Nanobody design against a cyanobacterial DUF2642 protein

The target is a DUF2642 domain-containing protein from Cyanobacteriota, and the sequence used here may be a single domain of it.

Target sequence: MSAAQESARHPQLLDRLRHELGPEAQLVSVRQADSQRLRGVAVCAGRILSFVLEAEQNRLRTQPLFEVLEHRRLR

The starting binder is a nanobody (VHH): QVQLVESGGGLVQAGGSLRLSCAASGSIGRILGVGWYRQAPGKQRELVATITVDGDTGYADSVKGRFTISRDNAKNTVYLQMNSLKPEDTAVYYCRHFTLYGRKVTAYWGQGTQVTVSS

In silico complex, binder last:
Amino acid sequence: MSAAQESARHPQLLDRLRHELGPEAQLVSVRQADSQRLRGVAVCAGRILSFVLEAEQNRLRTQPLFEVLEHRRLR
Amino acid sequence: QVQLVESGGGLVQAGGSLRLSCAASGSIGRILGVGWYRQAPGKQRELVATITVDGDTGYADSVKGRFTISRDNAKNTVYLQMNSLKPEDTAVYYCRHFTLYGRKVTAYWGQGTQVTVSS
């Protein structure tokens, strides 16, 4: 499943991720972890992040999968 | 499940070039990103280059302009082109894959390949 397809399935979550991470954020994977939590993976600006959204508190937590490096943008 | 095999290391004189390969095989799933790390004797392993599923790359300051990470998705292989090598680039180089298998992220390490740069 492409990031575009996954992102299209979760428009409100995508908007929240873009607010927190930047406009280039895309959802790669989303799953319902339990009744109160969504989990998944996002990419943004050359970073890969795991995330948890706690629905009741509307709290998004992210963790990068690689150590943060400076990187060159190609545009 | 996933096996990572690095190759292309060796002995090279300063100013030379090497290209490392990291080939993934097995039940690979979806590759989220690949990083090249290196570890010199007596030092901590450090991340030197990354490439993400969307194609963005990142480099440590010590290798910018000299190293280039790239991938061939048809071969499930990631490369590190190392140019203008210096003795301080001497290390064991490891690739690390993060993969999405089902809906779970799993990390894998390769066995490492030795790069030795003589002056």
């Amino acid at each position: 499943m492409s990031a575009a397809q996954e992102s299209a399935r979760h428009p409100q979550l995508l908007d929240r991720l873009r607010h927190e991470l930047g406009p280039e954020a895309q959802l790669v994977s989303v799953r319902q972890a339990d009744s109160q939590r969504l989990r998944g993976v996002a990419v943004c600006a050359g970073r890969i992040l795991s995330f948890v959204l706690e629905a009741e508190q509307n709290r998004l937590r992210t963790q990068p999968l690689f150590e943060v490096l400076e990187h060159r943008r190609l545009r | 499940q996933v096996q990572l095999v690095e190759s292309g290391g060796g002995l090279v004189q300063a100013g030379g070039s090497l290209r490392l390969s990291c080939a993934a095989s097995g039940s690979i799933g979806r590759i989220l990103g690949v990083g090249w790390y290196r570890q010199a004797p007596g030092k901590q392993r450090e991340l030197v280059a990354t490439i993400t599923v969307d194609g963005d790359t990142g480099y440590a300051d010590s290798v910018k302009g000299r190293f280039t990470i790239s991938r061939d998705n048809a071969k499930n292989t990631v490369y590190l082109q190392m140019n203008s090598l210096k003795p301080e680039d001497t290390a064991v180089y490891y690739c690390r894959h993060f993969t999405l298998y089902g809906r779970k992220v799993t990390a894998y390490w390769g066995q490492g390949t030795q790069v030795t740069v003589s002056s």

The site on the target includes strand residues V28 to R31, V41, V43, R47, I48 and H71 to R73, and loop residues M1, G46, L65 to E67, L69, E70, L74 and R75. Numbering is sequential along each chain and follows no antibody scheme, and residues belong to the binder unless marked as the target's. All structures and binding effects described here are computed rather than measured.

In the starting design, CDR1 reaches target M1 and V28 through R30, and target V41 and I48 through L32. Framework L47, T50 in CDR2 and F98 in CDR3 gather around target F66, while framework Y37 hydrogen-bonds to target E67. Each variant is made from the best design so far.

Grafting G35S+F98S onto the starting design greatly loosens its predicted grip on the target. Beforehand, G35 in CDR1 grazes target F66, and F98 lies against target L65 and F66. The variant cannot be placed reliably. Losing the ring may uncover this hydrophobic patch, or serine at 35 may crowd it.

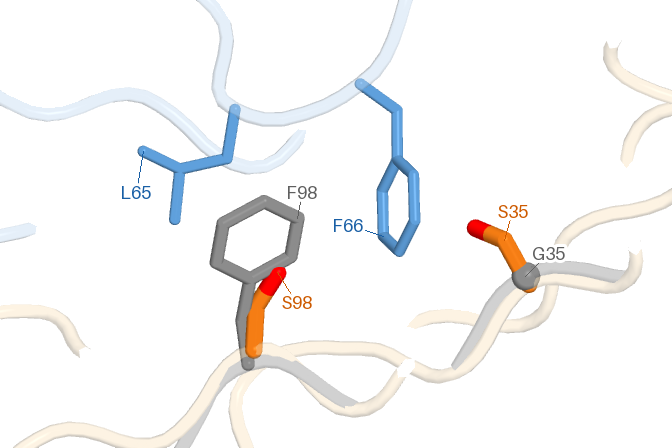
G35S and F98S are overlaid on the earlier pose beside target L65 and F66, with old side chains gray, new ones orange and target residues blue. Throughout, dashed lines are the polar contacts of just the one model drawn; some don't hold up in repeat predictions, and the text doesn't count them.

For L32F+F98W, predicted binding is far lower. Both substitutions enlarge residues already in hydrophobic contact, L32 with target V41 and I48, and F98 with target L65 and F66. Overcrowding is plausible, though there is no dependable pose to show it.

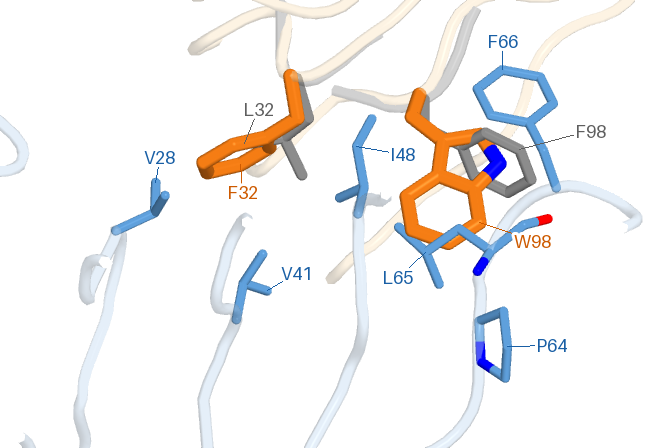
L32F and F98W are overlaid on the earlier pose among target V28, V41, I48, P64, L65 and F66.

The likely effect of R30K+T50Y is that modelled binding gets much weaker. R30 had a hydrogen bond to the backbone of target M1, and T50 rested on target F66. The new contacts are uncertain. Lysine may not reproduce arginine's bonding geometry, or tyrosine may be too bulky at 50.

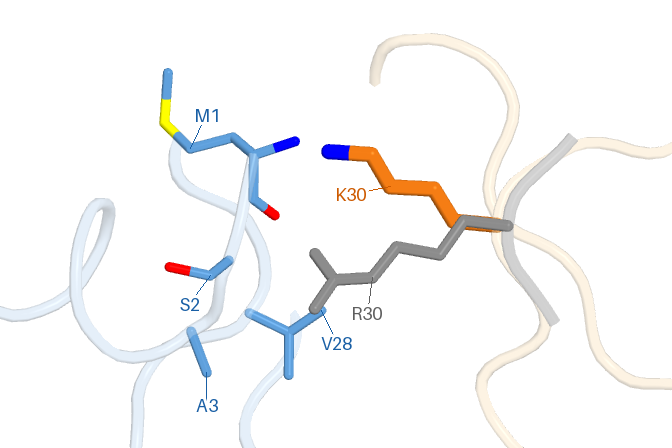
R30K is overlaid on the earlier pose near target M1, S2, A3 and V28.

With G35A+R103K, the binder is likely looser than the best design so far. Alanine adds a methyl group where glycine skimmed target F66, and lysine replaces the CDR3 arginine that lay against target R31. No trustworthy pose emerges to tell which matters.

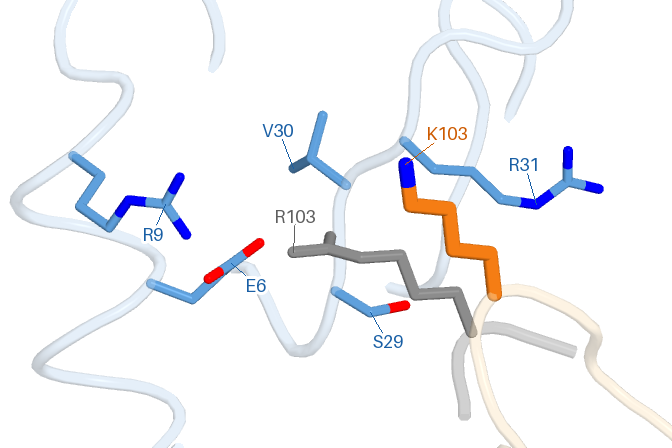
R103K is shown with target E6, R9, S29, V30 and R31.

Y59W+F98Y leaves the nanobody a far stronger binder in the predictions. In CDR2, Y59 only brushed target L69, whereas W59 lies along target H71, R72 and R73 and forms a backbone-to-backbone hydrogen bond with target H71. T57 gains a similar bond with target R73, and D56 now touches target L74 and bonds to the backbone of target R75. This looks like CDR2 pairing with a target strand, perhaps steadied by the broad indole ring. Y98 keeps the contacts with target L65 and F66 and adds a hydrogen bond to the backbone of target L65, which phenylalanine's side chain cannot make. Either substitution may supply the gain, and both are carried forward.

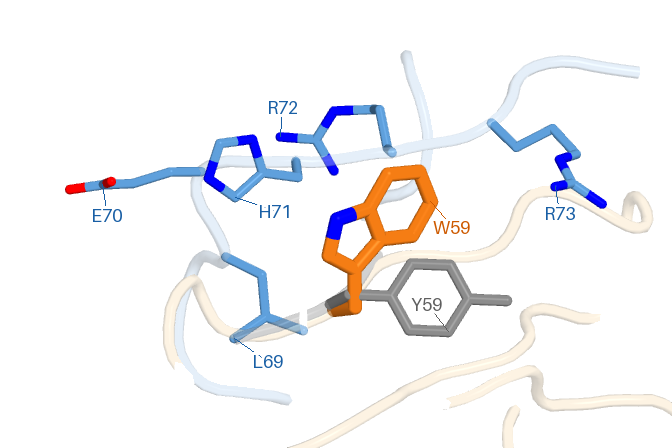
Y59W is shown with target L69, E70, H71, R72 and R73.

Adding V53F+R103Q to this design improves its modelled grip. V53 in CDR2 scarcely reached target V43, while F53 covers target V28, V43 and I48, a nonpolar cluster suited to a large ring. Q103 stays against target R31 but lacks the hydrogen bond that R103 made to the backbone of target V30 in the preceding design. The added hydrophobic contact could explain the gain, but neither substitution is tested alone. Both are kept.

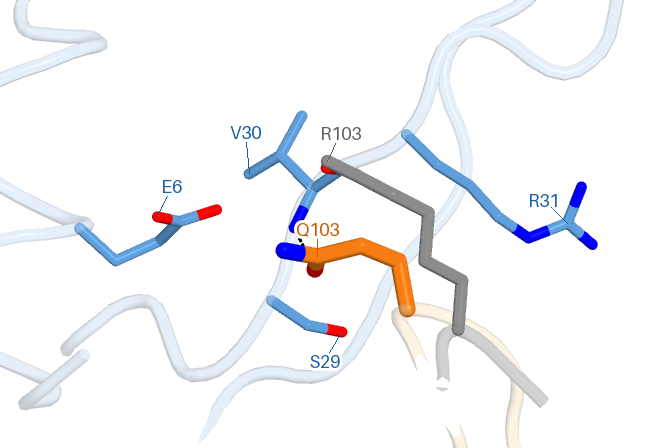
R103Q is shown with target E6, S29, V30 and R31.

For R30L+G33S, computed binding is much lower, and the binder's placement is unresolved. Leucine's side chain cannot replace the hydrogen bond from R30 to target M1. G33 lay at the fringe of target F66, and serine there might also alter the shape of CDR1.

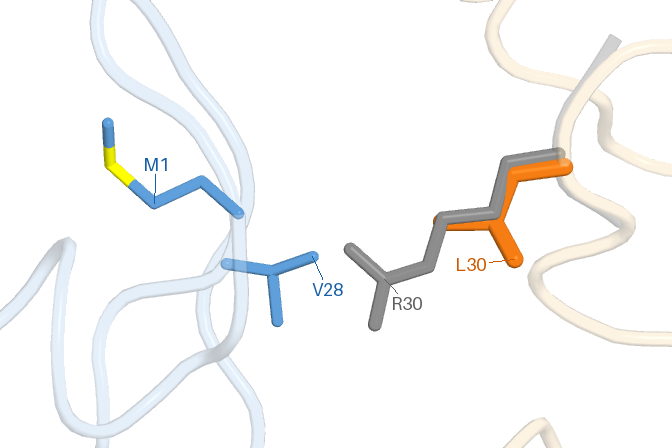
R30L is overlaid on the earlier pose near target M1 and V28.

The likely effect of T52L is that predicted binding gets stronger. T52 in CDR2 contacted target I48, and L52 keeps that contact while reaching target G46 and F66. The longer, nonpolar side chain appears to bridge the hydrophobic strand surface and the neighbouring loop. Here the gain belongs to a single substitution, which is carried forward.

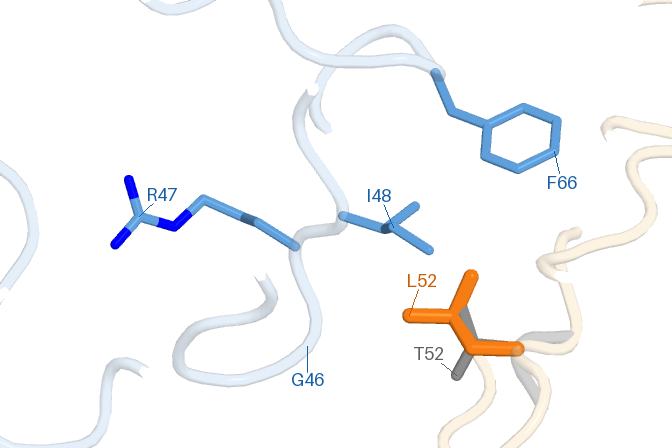
T52L is shown with target G46, R47, I48 and F66.

With V34I+T50A, the binder is likely far looser than the best design so far. V34 in CDR1 was marginally in touch with target F66, and T50 sat against it. The variant has no reliable pose. Alanine may remove useful packing, or isoleucine may disturb the base of CDR1.

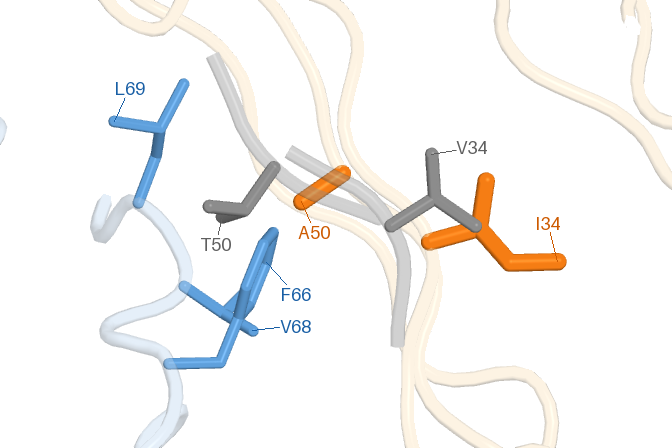
V34I and T50A are shown with target F66, V68 and L69.

D54T leaves the nanobody a weaker predicted binder. This CDR2 position is peripheral, with aspartate grazing target R75 and threonine grazing target L74. Elsewhere, W59 gains a backbone bond with target E70 and V105 meets target V41, but packing is lost between Y37 and target E67, L52 and target G46, and D56 and target L74. These mixed changes do not clearly explain the result, although aspartate may help shape the CDR2 turn.

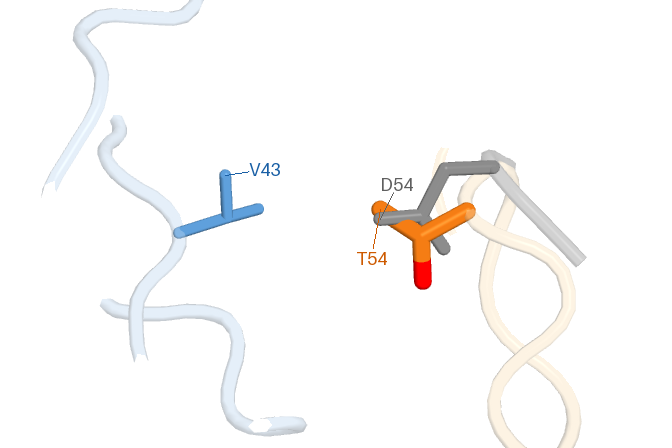
D54T is shown with target V43.

Grafting G55L+Y98L onto the best design so far sharply loosens its predicted grip. G55 in CDR2 lay just within reach of target R73 and R75, and may allow a turn that leucine resists. Leucine at 98 removes both the ring that met target L65 and F66 and the hydrogen-bonding hydroxyl. Without a credible pose, either explanation remains open.

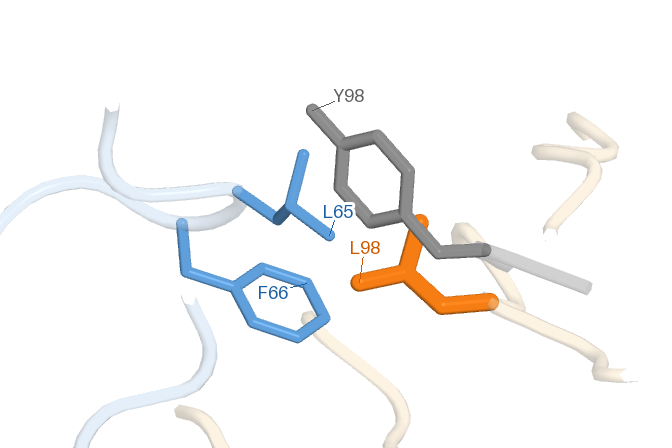
Y98L is shown with target L65 and F66.

For R30T+D56V, expected binding is far lower. T30 loses the bond to target M1 and finds no lasting contact. V56 touches target H71 in place of the contacts D56 made with target G46, L74 and R75. The backbone bonds from T57 to target R73 and from W59 to target H71 also disappear, as does the packing of Y37 on target E67. Removing these polar side chains seems to undo the strand pairing as well.

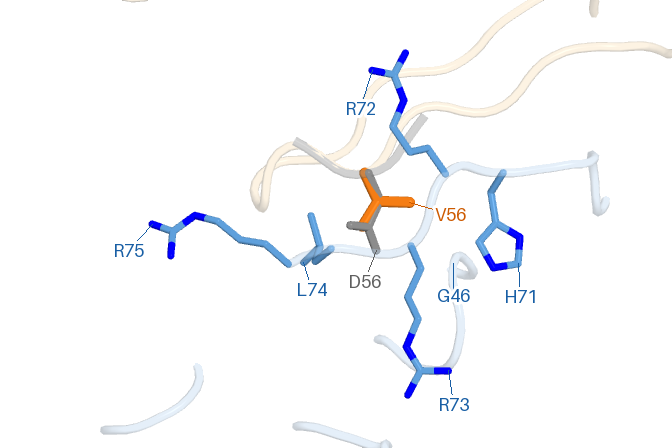
D56V is shown with target G46 and H71 through R75.

The likely effect of L32I+Y98F is that computed binding gets much weaker, with no well-defined pose. Phenylalanine gives up the hydrogen bond to target L65, and isoleucine, which branches closer to the backbone, may fit target V41 and I48 less well than leucine. The starting design had a defined pose with F98, which casts some suspicion on L32I without isolating it.

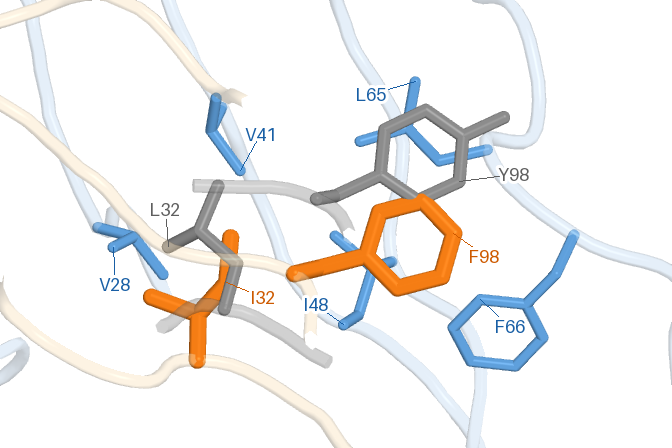
L32I and Y98F are shown with target V28, V41, I48, L65 and F66.

With G58P, the binder is likely far looser than the best design so far. G58, between the strand-pairing residues T57 and W59, lightly touched target L69, H71 and R72. Proline settles against target L69, while D56 exchanges its contacts with target G46, L74 and R75 for a salt bridge to target R72. Binder F67 and T68 also gain hydrogen bonds to target R73. Proline's rigid backbone probably distorts this stretch of CDR2 at a cost the new bonds do not repay.

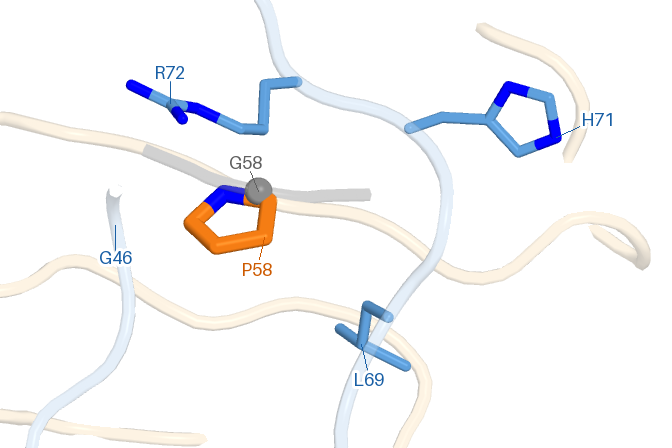
G58P is shown with target G46, L69, H71 and R72.

R30I+V34W leaves the nanobody a much weaker binder by prediction, and its position on the target is uncertain. Isoleucine cannot keep the side-chain bond to target M1, and tryptophan may be too large for the space V34 occupied near target F66.

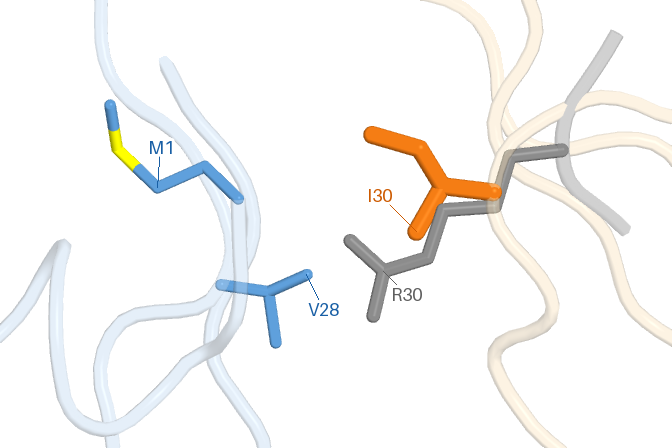
R30I is shown with target M1 and V28.

Adding D54Y+Q103L to the best design so far greatly loosens its modelled grip. The pose shifts, and Y54 meets target Q26 where D54 had grazed target R75. L103 lies against target S29, R31 and R39 but lacks the bond from the backbone of Q103 to target R31. F53 and Y98 pick up contacts, yet L32 leaves target V41, and Y37 loses both target F66 and its bond to target E67. The new contacts apparently fail to make up for those displaced.

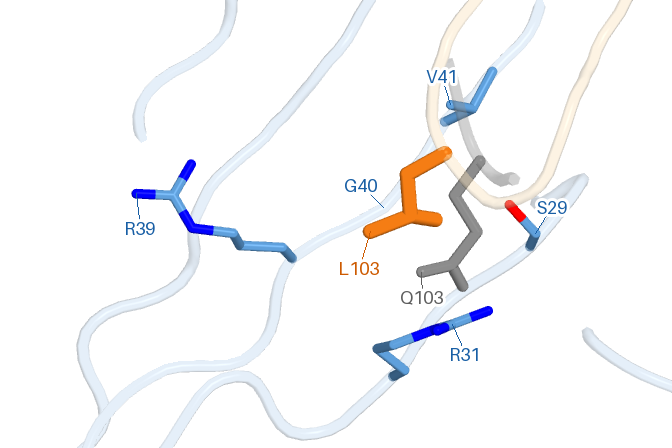
Q103L is shown with target S29, R31, R39, G40 and V41, with the old binder overlaid on the new pose.

The best design overall carries T52L+V53F+Y59W+F98Y+R103Q. It is predicted to bind far better than the starting nanobody, and its interface is modelled with confidence.

Final sequence: QVQLVESGGGLVQAGGSLRLSCAASGSIGRILGVGWYRQAPGKQRELVATILFDGDTGWADSVKGRFTISRDNAKNTVYLQMNSLKPEDTAVYYCRHYTLYGQKVTAYWGQGTQVTVSS

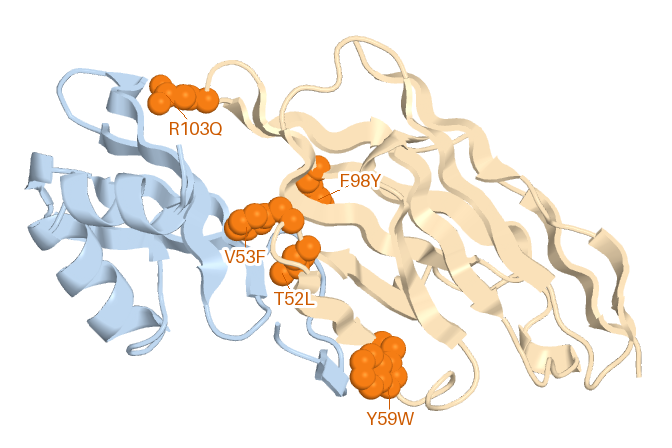
The whole final complex is shown with the target pale blue, the binder pale orange and side chains that differ from the start as orange spheres.

Against this target, the predictions favor hydrophobic cover for target V28, V41, V43 and I48, supplied by L32, L52 and F53. They favor enclosing target F66 with Y37, L47, T50, L52 and Y98, whose tyrosines also hydrogen-bond to target E67 and the backbone of target L65. Along target H71 to R75, they favor backbone pairing through T57 and W59, with a large aromatic at 59 and aspartate at 56. At the edges, arginine at 30 bonds to target M1, and glutamine at 103 is accommodated beside target R31.

The clearest things to avoid are proline at 58 and, less severely, threonine at 54, since each is tested alone. Paired substitutions argue more tentatively against replacing R30, L32, T50 or D56, enlarging positions 33 to 35 or 55, or putting anything but a tyrosine-sized ring at 98. Extra bulk fares best in the predictions where it extends the interface while preserving the pose and the strand pairing.